# Design review: a nanobody against a Ruminobacter protein adenylyltransferase

Target, protein adenylyltransferase from Ruminobacter: MHDTQDPYCYPGTEVLRNKLEIKDETELFETEKVLSMLRLLELLKKPLEGRFDFDHLCRIHFYLFQDLYDWAGKIRTVDIGKGNMFCHVKFIEKEATKLFKDLQTETKQNNFTLPRFVERCAFYFSEINAIHPFREGNGRVQREFMRSWAIHCGFKLEFSKVSRQDMLTASRESFVCNYKPMIEIFKNITTELKNTH

Starting nanobody, numbered sequentially along the chain: DVQLVESGGGLVQPGGSLRLSCAASESIFSSNLMAWYRQGPGEQRELVAVITSKGNAAYADSVKGRFTISRDNAKNMVYLLMSNLRPEDTAVYYCNRLLGGPWGQGTQVTVSS

The two are predicted to dock like this:
Amino acid sequence: MHDTQDPYCYPGTEVLRNKLEIKDETELFETEKVLSMLRLLELLKKPLEGRFDFDHLCRIHFYLFQDLYDWAGKIRTVDIGKGNMFCHVKFIEKEATKLFKDLQTETKQNNFTLPRFVERCAFYFSEINAIHPFREGNGRVQREFMRSWAIHCGFKLEFSKVSRQDMLTASRESFVCNYKPMIEIFKNITTELKNTH
Amino acid sequence: DVQLVESGGGLVQPGGSLRLSCAASESIFSSNLMAWYRQGPGEQRELVAVITSKGNAAYADSVKGRFTISRDNAKNMVYLLMSNLRPEDTAVYYCNRLLGGPWGQGTQVTVSS
């Protein structure tokens, strides 16, 4: 019971503690889907303003999950994995700060061609996924971050054009630094907006 | 046979208040999560508020601070107290369990400018 008890879950279960006191895993999954979709639709109308730093990513997570989790917007305190281990909790803030500083530098240069933007989207999306800074909800948060960043840079991302399975496969490949599948995804979903100035 | 009956709608001036009621069959009300939705002219139905059997609530950002959802478990009733109403709140309002089901007829709320 000691090190095996996840502090995020109700005792003796795999159900995440939540503000609605839902104790059934299926009910929590479906409720999270509905409530996070509500918040995502609000962001589609009015994206969160920010500087595209790590704090901006955390604020998106807070916005999407504020109705469910007290840890919304906060870095996880436990190690997690999906086949491969994600960034160790000790290093999340350091790795994220470094990654987002690089992203901000490229954003200020603002000289993306479409092929270059596709490559950099694939890179940043994959690296954010490898960090995986939150206990849950990382995918939705990173997609909204990338969508908002793309618009800022003069591009449009249409995640509805990619299947969940293709995204999972590409993400797994990116863990071993093979970005080619992810680049193909972003090539297929990214278009240039008109007024690039 | 779905027994969801929404009531309490009407015509109200901007800044006004209304209290909507939803009577639900026992089988529907036994759901932990009850919700109010609304559908404006030419729009898709959208979630407005949700409430658990223990009274914990969440709200759409557009109504937060103005609307209050509540429930009476003994009477199988769900309520929506709407305050400081705006023309944008004009819609047909529906209640249901959060995770879906057949819809009632709804109750019309019209906020005149």
């Amino acid at each position: 019971m000691h090190d095996t008890q996840d502090p995020y879950c109700y005792p003796g279960t795999e159900v995440l503690r939540n503000k609605l006191e839902i104790k059934d895993e299926t009910e929590l999954f479906e409720t999270e889907k509905v409530l996070s979709m509500l918040r995502l639709l609000e962001l589609l109308k009015k994206p969160l303003e920010g500087r595209f730093d790590f704090d901006h990513l955390c604020r998106i997570h807070f916005y999407l999950f504020q109705d469910l989790y007290d840890w919304a917007g906060k870095i996880r305190t436990v190690d997690i994995g999906k086949g491969n281990m994600f960034c160790h909790v000790k290093f999340i803030e350091k790795e994220a700060t470094k990654l987002f500083k690089d992203l901000q530098t490229e954003t200020k240069q603002n000289n993306f061609t479409l092929p270059r933007f596709v490559e950099r989207c694939a890179f940043y999306f994959s690296e954010i996924n490898a960090i995986h800074p939150f206990r849950e909800g990382n995918g939705r948060v990173q997609r909204e971050f990338m969508r908002s960043w793309a618009i800022h840079c003069g591009f449009k991302l249409e995640f509805s054009k990619v299947s969940r399975q293709d995204m999972l496969t590409a993400s797994r490949e990116s863990f071993v630094c093979n970005y080619k599948p992810m680049i193909e995804i972003f090539k297929n979903i990214t278009t240039e907006l008109k007024n690039t100035h | 046979d779905v027994q969801l009956v929404e009531s309490g709608g009407g015509l109200v001036q901007p800044g006004g208040s209304l209290r909507l009621s939803c009577a639900a069959s026992e089988s529907i009300f036994s759901s932990n999560l009850m919700a109010w939705y609304r559908q404006g002219p030419g729009e898709q139905r959208e979630l407005v508020a949700v409430i658990t059997s223990k009274g914990n609530a969440a709200y759409a950002d557009s109504v937060k601070g103005r609307f209050t959802i509540s429930r009476d478990n003994a009477k199988n009733m769900v309520y929506l107290l709407m305050s400081n109403l705006r023309p944008e709140d004009t819609a047909v309002y529906y209640c249901n369990r959060l995770l879906g089901g057949p819809w009632g007829q709804g109750t019309q709320v019209t906020v005149s400018s």

Every binding outcome here was computed from a predicted structure, and neither was measured.

## CDR2, positions 54 and 53

The first step changed K to Y at position 54 of the binder, which probably left it binding just as tightly, according to the prediction. Neither version could be placed on the target with confidence, so there were no reliable contacts to compare. The starting design remained the current lead.

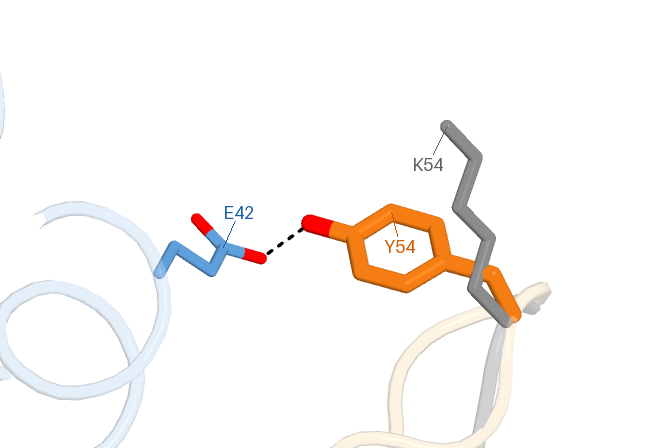
K to Y at position 54 near target E42, with the old binder laid onto the new pose, the old side chain gray, the new one orange and the target blue. Each close-up shows one of several predicted models, with close polar atoms joined by dashes; the text goes by what most predictions agree on, which may be fewer bonds.

The variant with S to K at position 53 was predicted to be a stronger binder and became the current lead. The nanobody now had a credible pose, although K53 made no consistent contact with the target. Added positive charge may have suited a site with several acidic residues, but no direct interaction explained the gain.

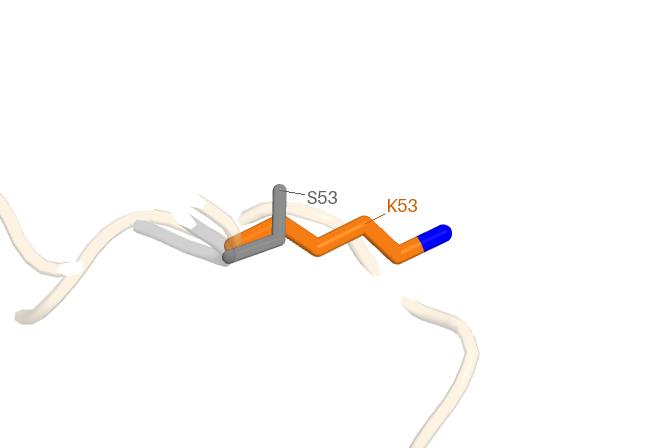
S to K at position 53, with the old binder laid onto the new pose and no target residue close enough to draw.

## CDR1 and CDR3 beside the target helix

With L to I at position 33, predicted binding persisted essentially unchanged, and L33 stayed. Both side chains only grazed target T31, so moving the branch point of this CDR1 residue presumably had little packing to alter.

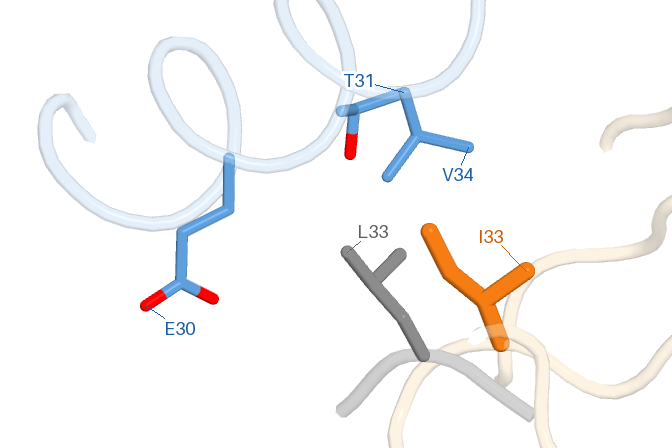
L to I at position 33, with target E30, T31 and V34.

The next step assessed N to Y at position 32, and modelled binding was weaker than that of the current lead. Binder N32 had lightly brushed target E27, whereas the variant could not be placed reliably. A bulky ring may have been hard to accommodate beside this acidic stretch, and N32 was kept.

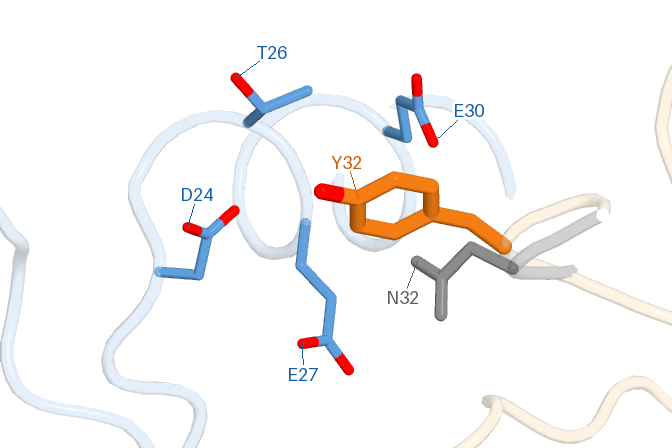
N to Y at position 32, laid onto the earlier design's pose, with target D24, T26, E27 and E30.

In terms of predicted binding, L to F at position 98 made the nanobody inferior to the current lead. L98, in CDR3, had rested against target V34, a natural pairing of aliphatic side chains. With F98 the pose became uncertain, suggesting that a larger, flatter hydrophobic group fitted less well. L98 stayed.

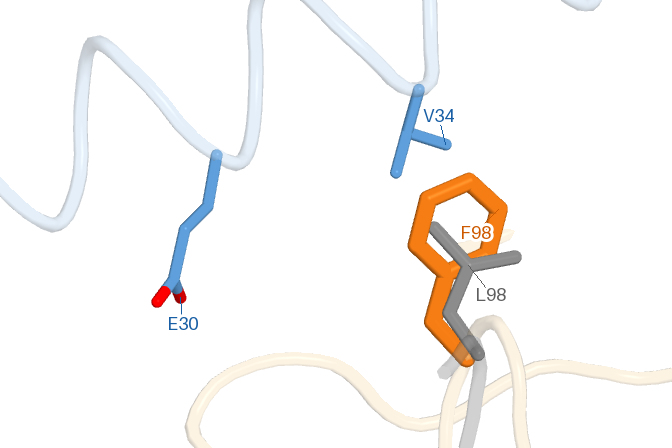
L to F at position 98, laid onto the earlier design's pose, with target E30 and V34.

## CDR2, positions 52 to 59

In silico, affinity declined sharply with Y to D at position 59, and the edit was dropped. Binder Y59 had made a backbone hydrogen bond to target R39, while the variant had no dependable pose. Aspartate has the same backbone atoms, so that bond alone did not explain the loss. Removing the ring may have unsettled the local structure, or the negative charge may have been unwelcome.

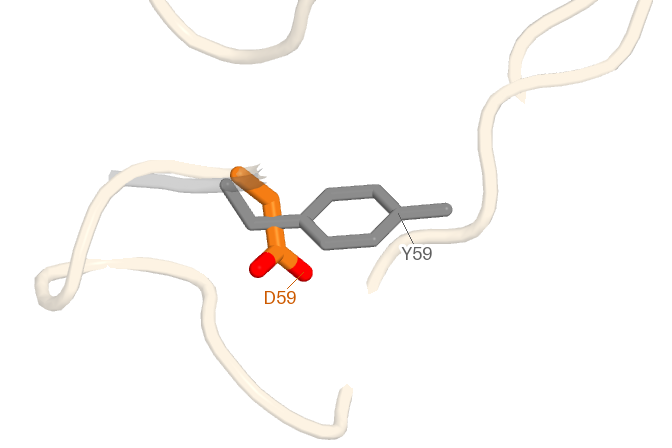
Y to D at position 59, laid onto the earlier design's pose, with no target residue close enough to draw.

Changing T to K at position 52 probably left the nanobody binding less tightly, by the prediction. T52 had no persistent target contact at this stage, yet confidence in the pose vanished with K52. A long side chain may have lacked room here, and extra positive charge evidently did not help everywhere in CDR2. T52 was retained.

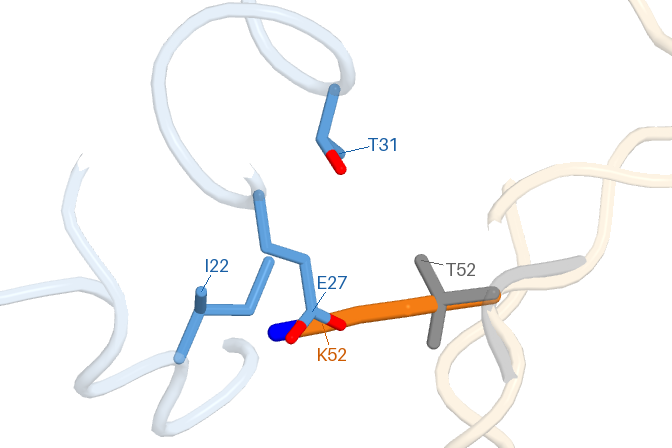
T to K at position 52, laid onto the earlier design's pose, with target I22, E27 and T31.

The variant with N to K at position 56 was predicted to be a far stronger binder and became the current lead. N56 had only skimmed target L20, whereas K56 formed a salt bridge with target E21. Lysine apparently supplied both the reach and the charge to engage this acidic loop residue.

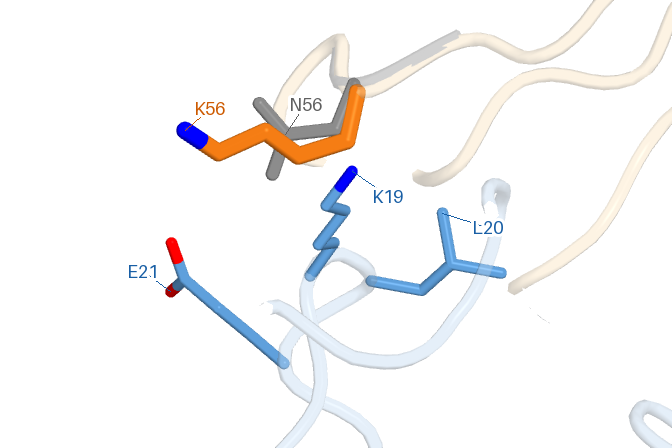
N to K at position 56, with the old binder laid onto the new pose and target K19, L20 and E21.

With A to V at position 58, predicted binding improved, and V58 joined K53 and K56 in the current lead. Both alanine and valine lay against target D67. Since the partner was the same, the gain plausibly came from valine filling the space more fully or stiffening the binder's backbone.

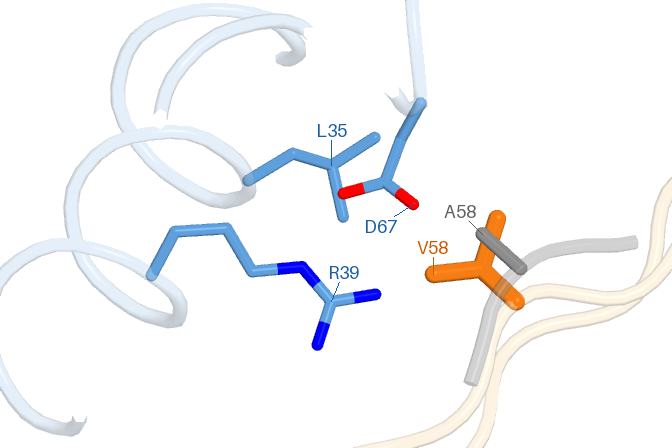
A to V at position 58, with target L35, R39 and D67.

The next step assessed T to S at position 52, and computed binding was on par with the current lead. By now T52 sat against target L20. The smaller serine lost that contact, but binder L33 picked up packing against L20, which may have compensated. T52 stayed.

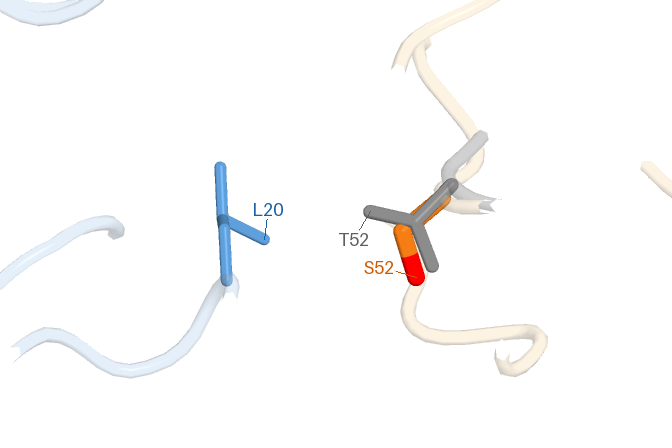
T to S at position 52, with target L20.

## Contacts along target T31 to R39

For predicted binding, L to M at position 33 put the nanobody level with the current lead. L33 now packed against target T31, and the flexible methionine reached target I22 as well. The additional contact brought no evident benefit, perhaps because ordering a flexible chain has a cost, and L33 was kept.

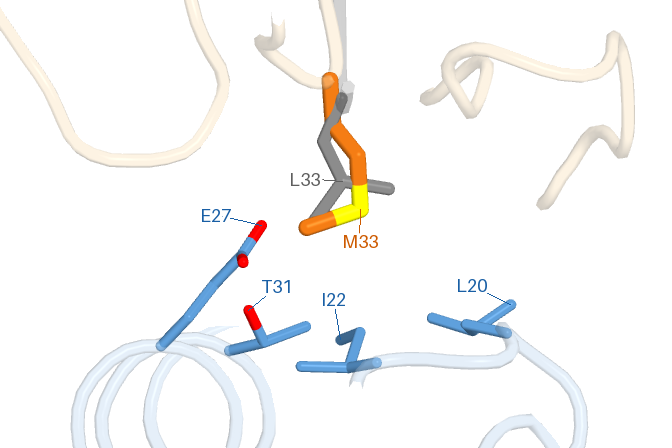
L to M at position 33, with target L20, I22, E27 and T31.

In silico, affinity fell far below that of the current lead with L to N at position 98. Leucine's packing against target V34 gave way to a hydrogen bond and packing with target T31. Binder D61, in the framework, also gained a salt bridge with target R39 and a hydrogen bond to target Y63, while coming close to the like charge of target E42. The new polar bonds apparently could not offset the lost hydrophobic contact and possible repulsion, and L98 remained.

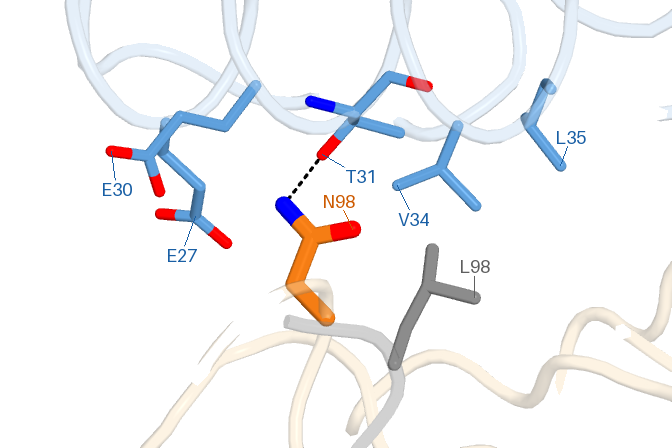
L to N at position 98, with target E27, E30, T31, V34 and L35.

Changing Y to F at position 59 was predicted to leave the nanobody binding just as tightly. The backbone hydrogen bond to target R39 survived, and the hydroxyl appeared dispensable. Set beside the aspartate result, this suggested that an uncharged aromatic ring was what suited the position. The current lead kept Y59.

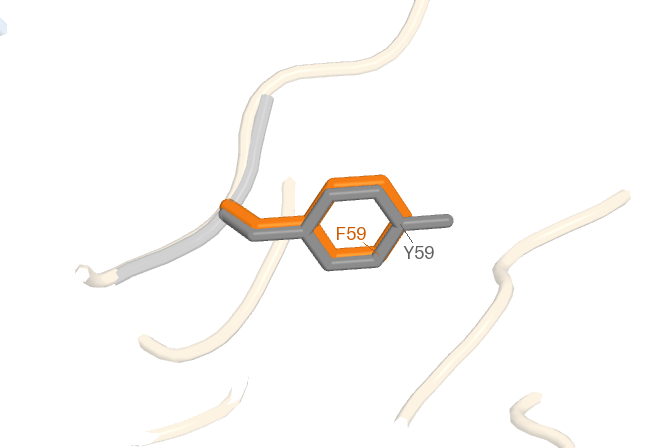
Y to F at position 59, with no target residue close enough to draw.

## CDR1 and CDR2 near the target loop at L20 to I22

The variant with L to P at position 33 was modelled as a weaker binder and was set aside. Proline gave up leucine's packing against target T31 and made only glancing contact with target E27. Binder L98 gained packing against T31, but this seemingly did not make up for proline's short reach or its constraint on the CDR1 backbone.

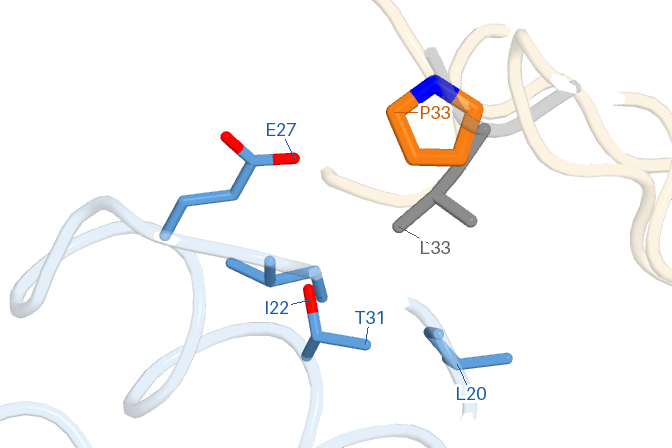
L to P at position 33, with target L20, I22, E27 and T31.

With L to Y at position 33, predicted binding deteriorated greatly, so L33 stayed. Tyrosine hydrogen-bonded to the backbone of target L20 and lay against target L20, I22 and E27. However, it no longer packed against target T31, and binder T52 lost its contact with L20. The large ring may have made its new contacts by displacing a better-fitting arrangement.

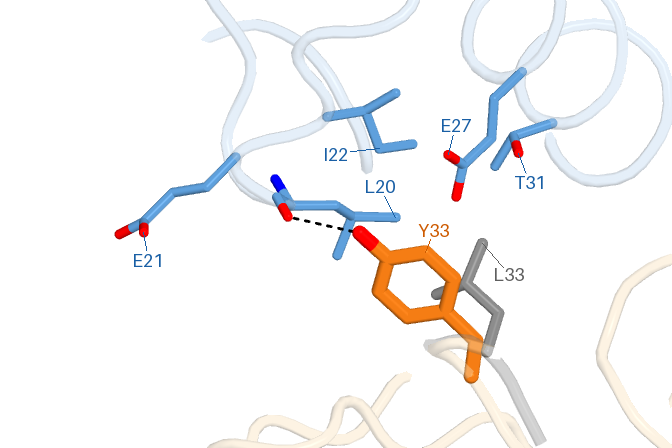
L to Y at position 33, with target L20, E21, I22, E27 and T31.

The next step assessed K to G at position 54, and modelled binding was on par with the current lead. K54 had formed a salt bridge with target E21, while glycine made no lasting contact. Binder K56 gained packing against E21, so the nearby lysine may have covered the loss. The edit was not carried forward.

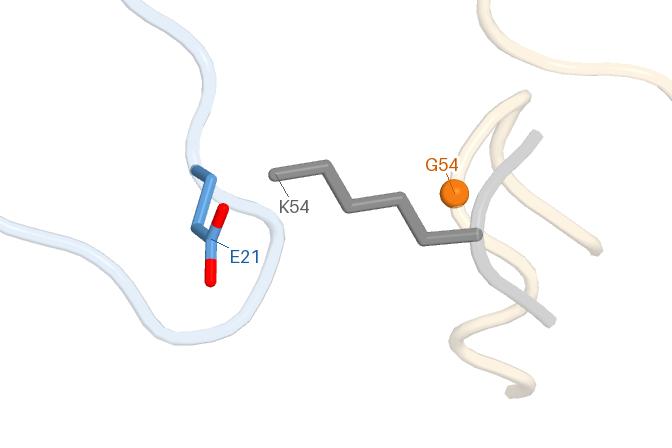
K to G at position 54, with target E21.

## The whole interface

The best design overall combined S to K at position 53, N to K at position 56 and A to V at position 58. It had a confidently modelled interface and was predicted to bind far better than the starting nanobody.

Final sequence: DVQLVESGGGLVQPGGSLRLSCAASESIFSSNLMAWYRQGPGEQRELVAVITKKGKAVYADSVKGRFTISRDNAKNMVYLLMSNLRPEDTAVYYCNRLLGGPWGQGTQVTVSS

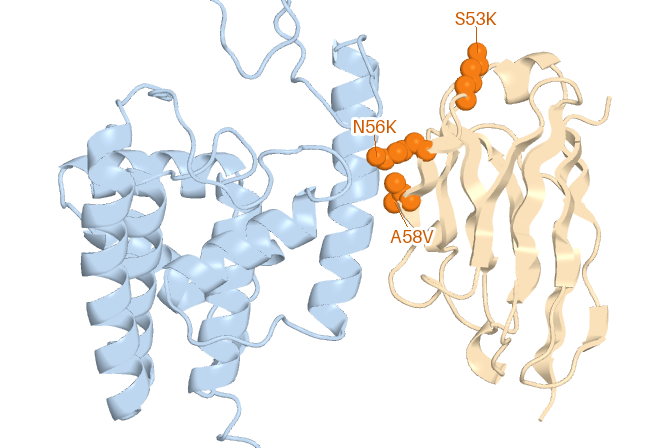
The whole final complex, with the target pale blue, the binder pale orange and the side chains that differ from the start as orange spheres.

In CDR2, the predictions favored positive charge within reach of target E21. Lysine at 56 gave the largest gain, although in the final model the salt bridge belonged to binder K54, which could be replaced by glycine with K56 present. They also favored lysine at 53, without an explanatory contact, and valine over alanine at 58, against target D67. Position 52, beside target L20, suited a small threonine or serine. Position 59 suited tyrosine or phenylalanine, with a backbone hydrogen bond to target R39.

Along the target helix, the predictions favored medium-sized hydrophobic side chains: leucine at 98 against target V34, and leucine or methionine at 33 against target T31, where isoleucine was also tolerated in an earlier lead. Binder L99 rested on target E30, binder L47 on target L38, and binder D61 met target E42 through packing and a backbone hydrogen bond. These positions were never edited, so their preferences remained unknown.

The predictions disfavored tyrosine at 32 or 33, proline at 33, lysine at 52, aspartate at 59, and phenylalanine or asparagine at 98. On the helix, preserving aliphatic packing was favored over trading it for new hydrogen bonds or larger rings.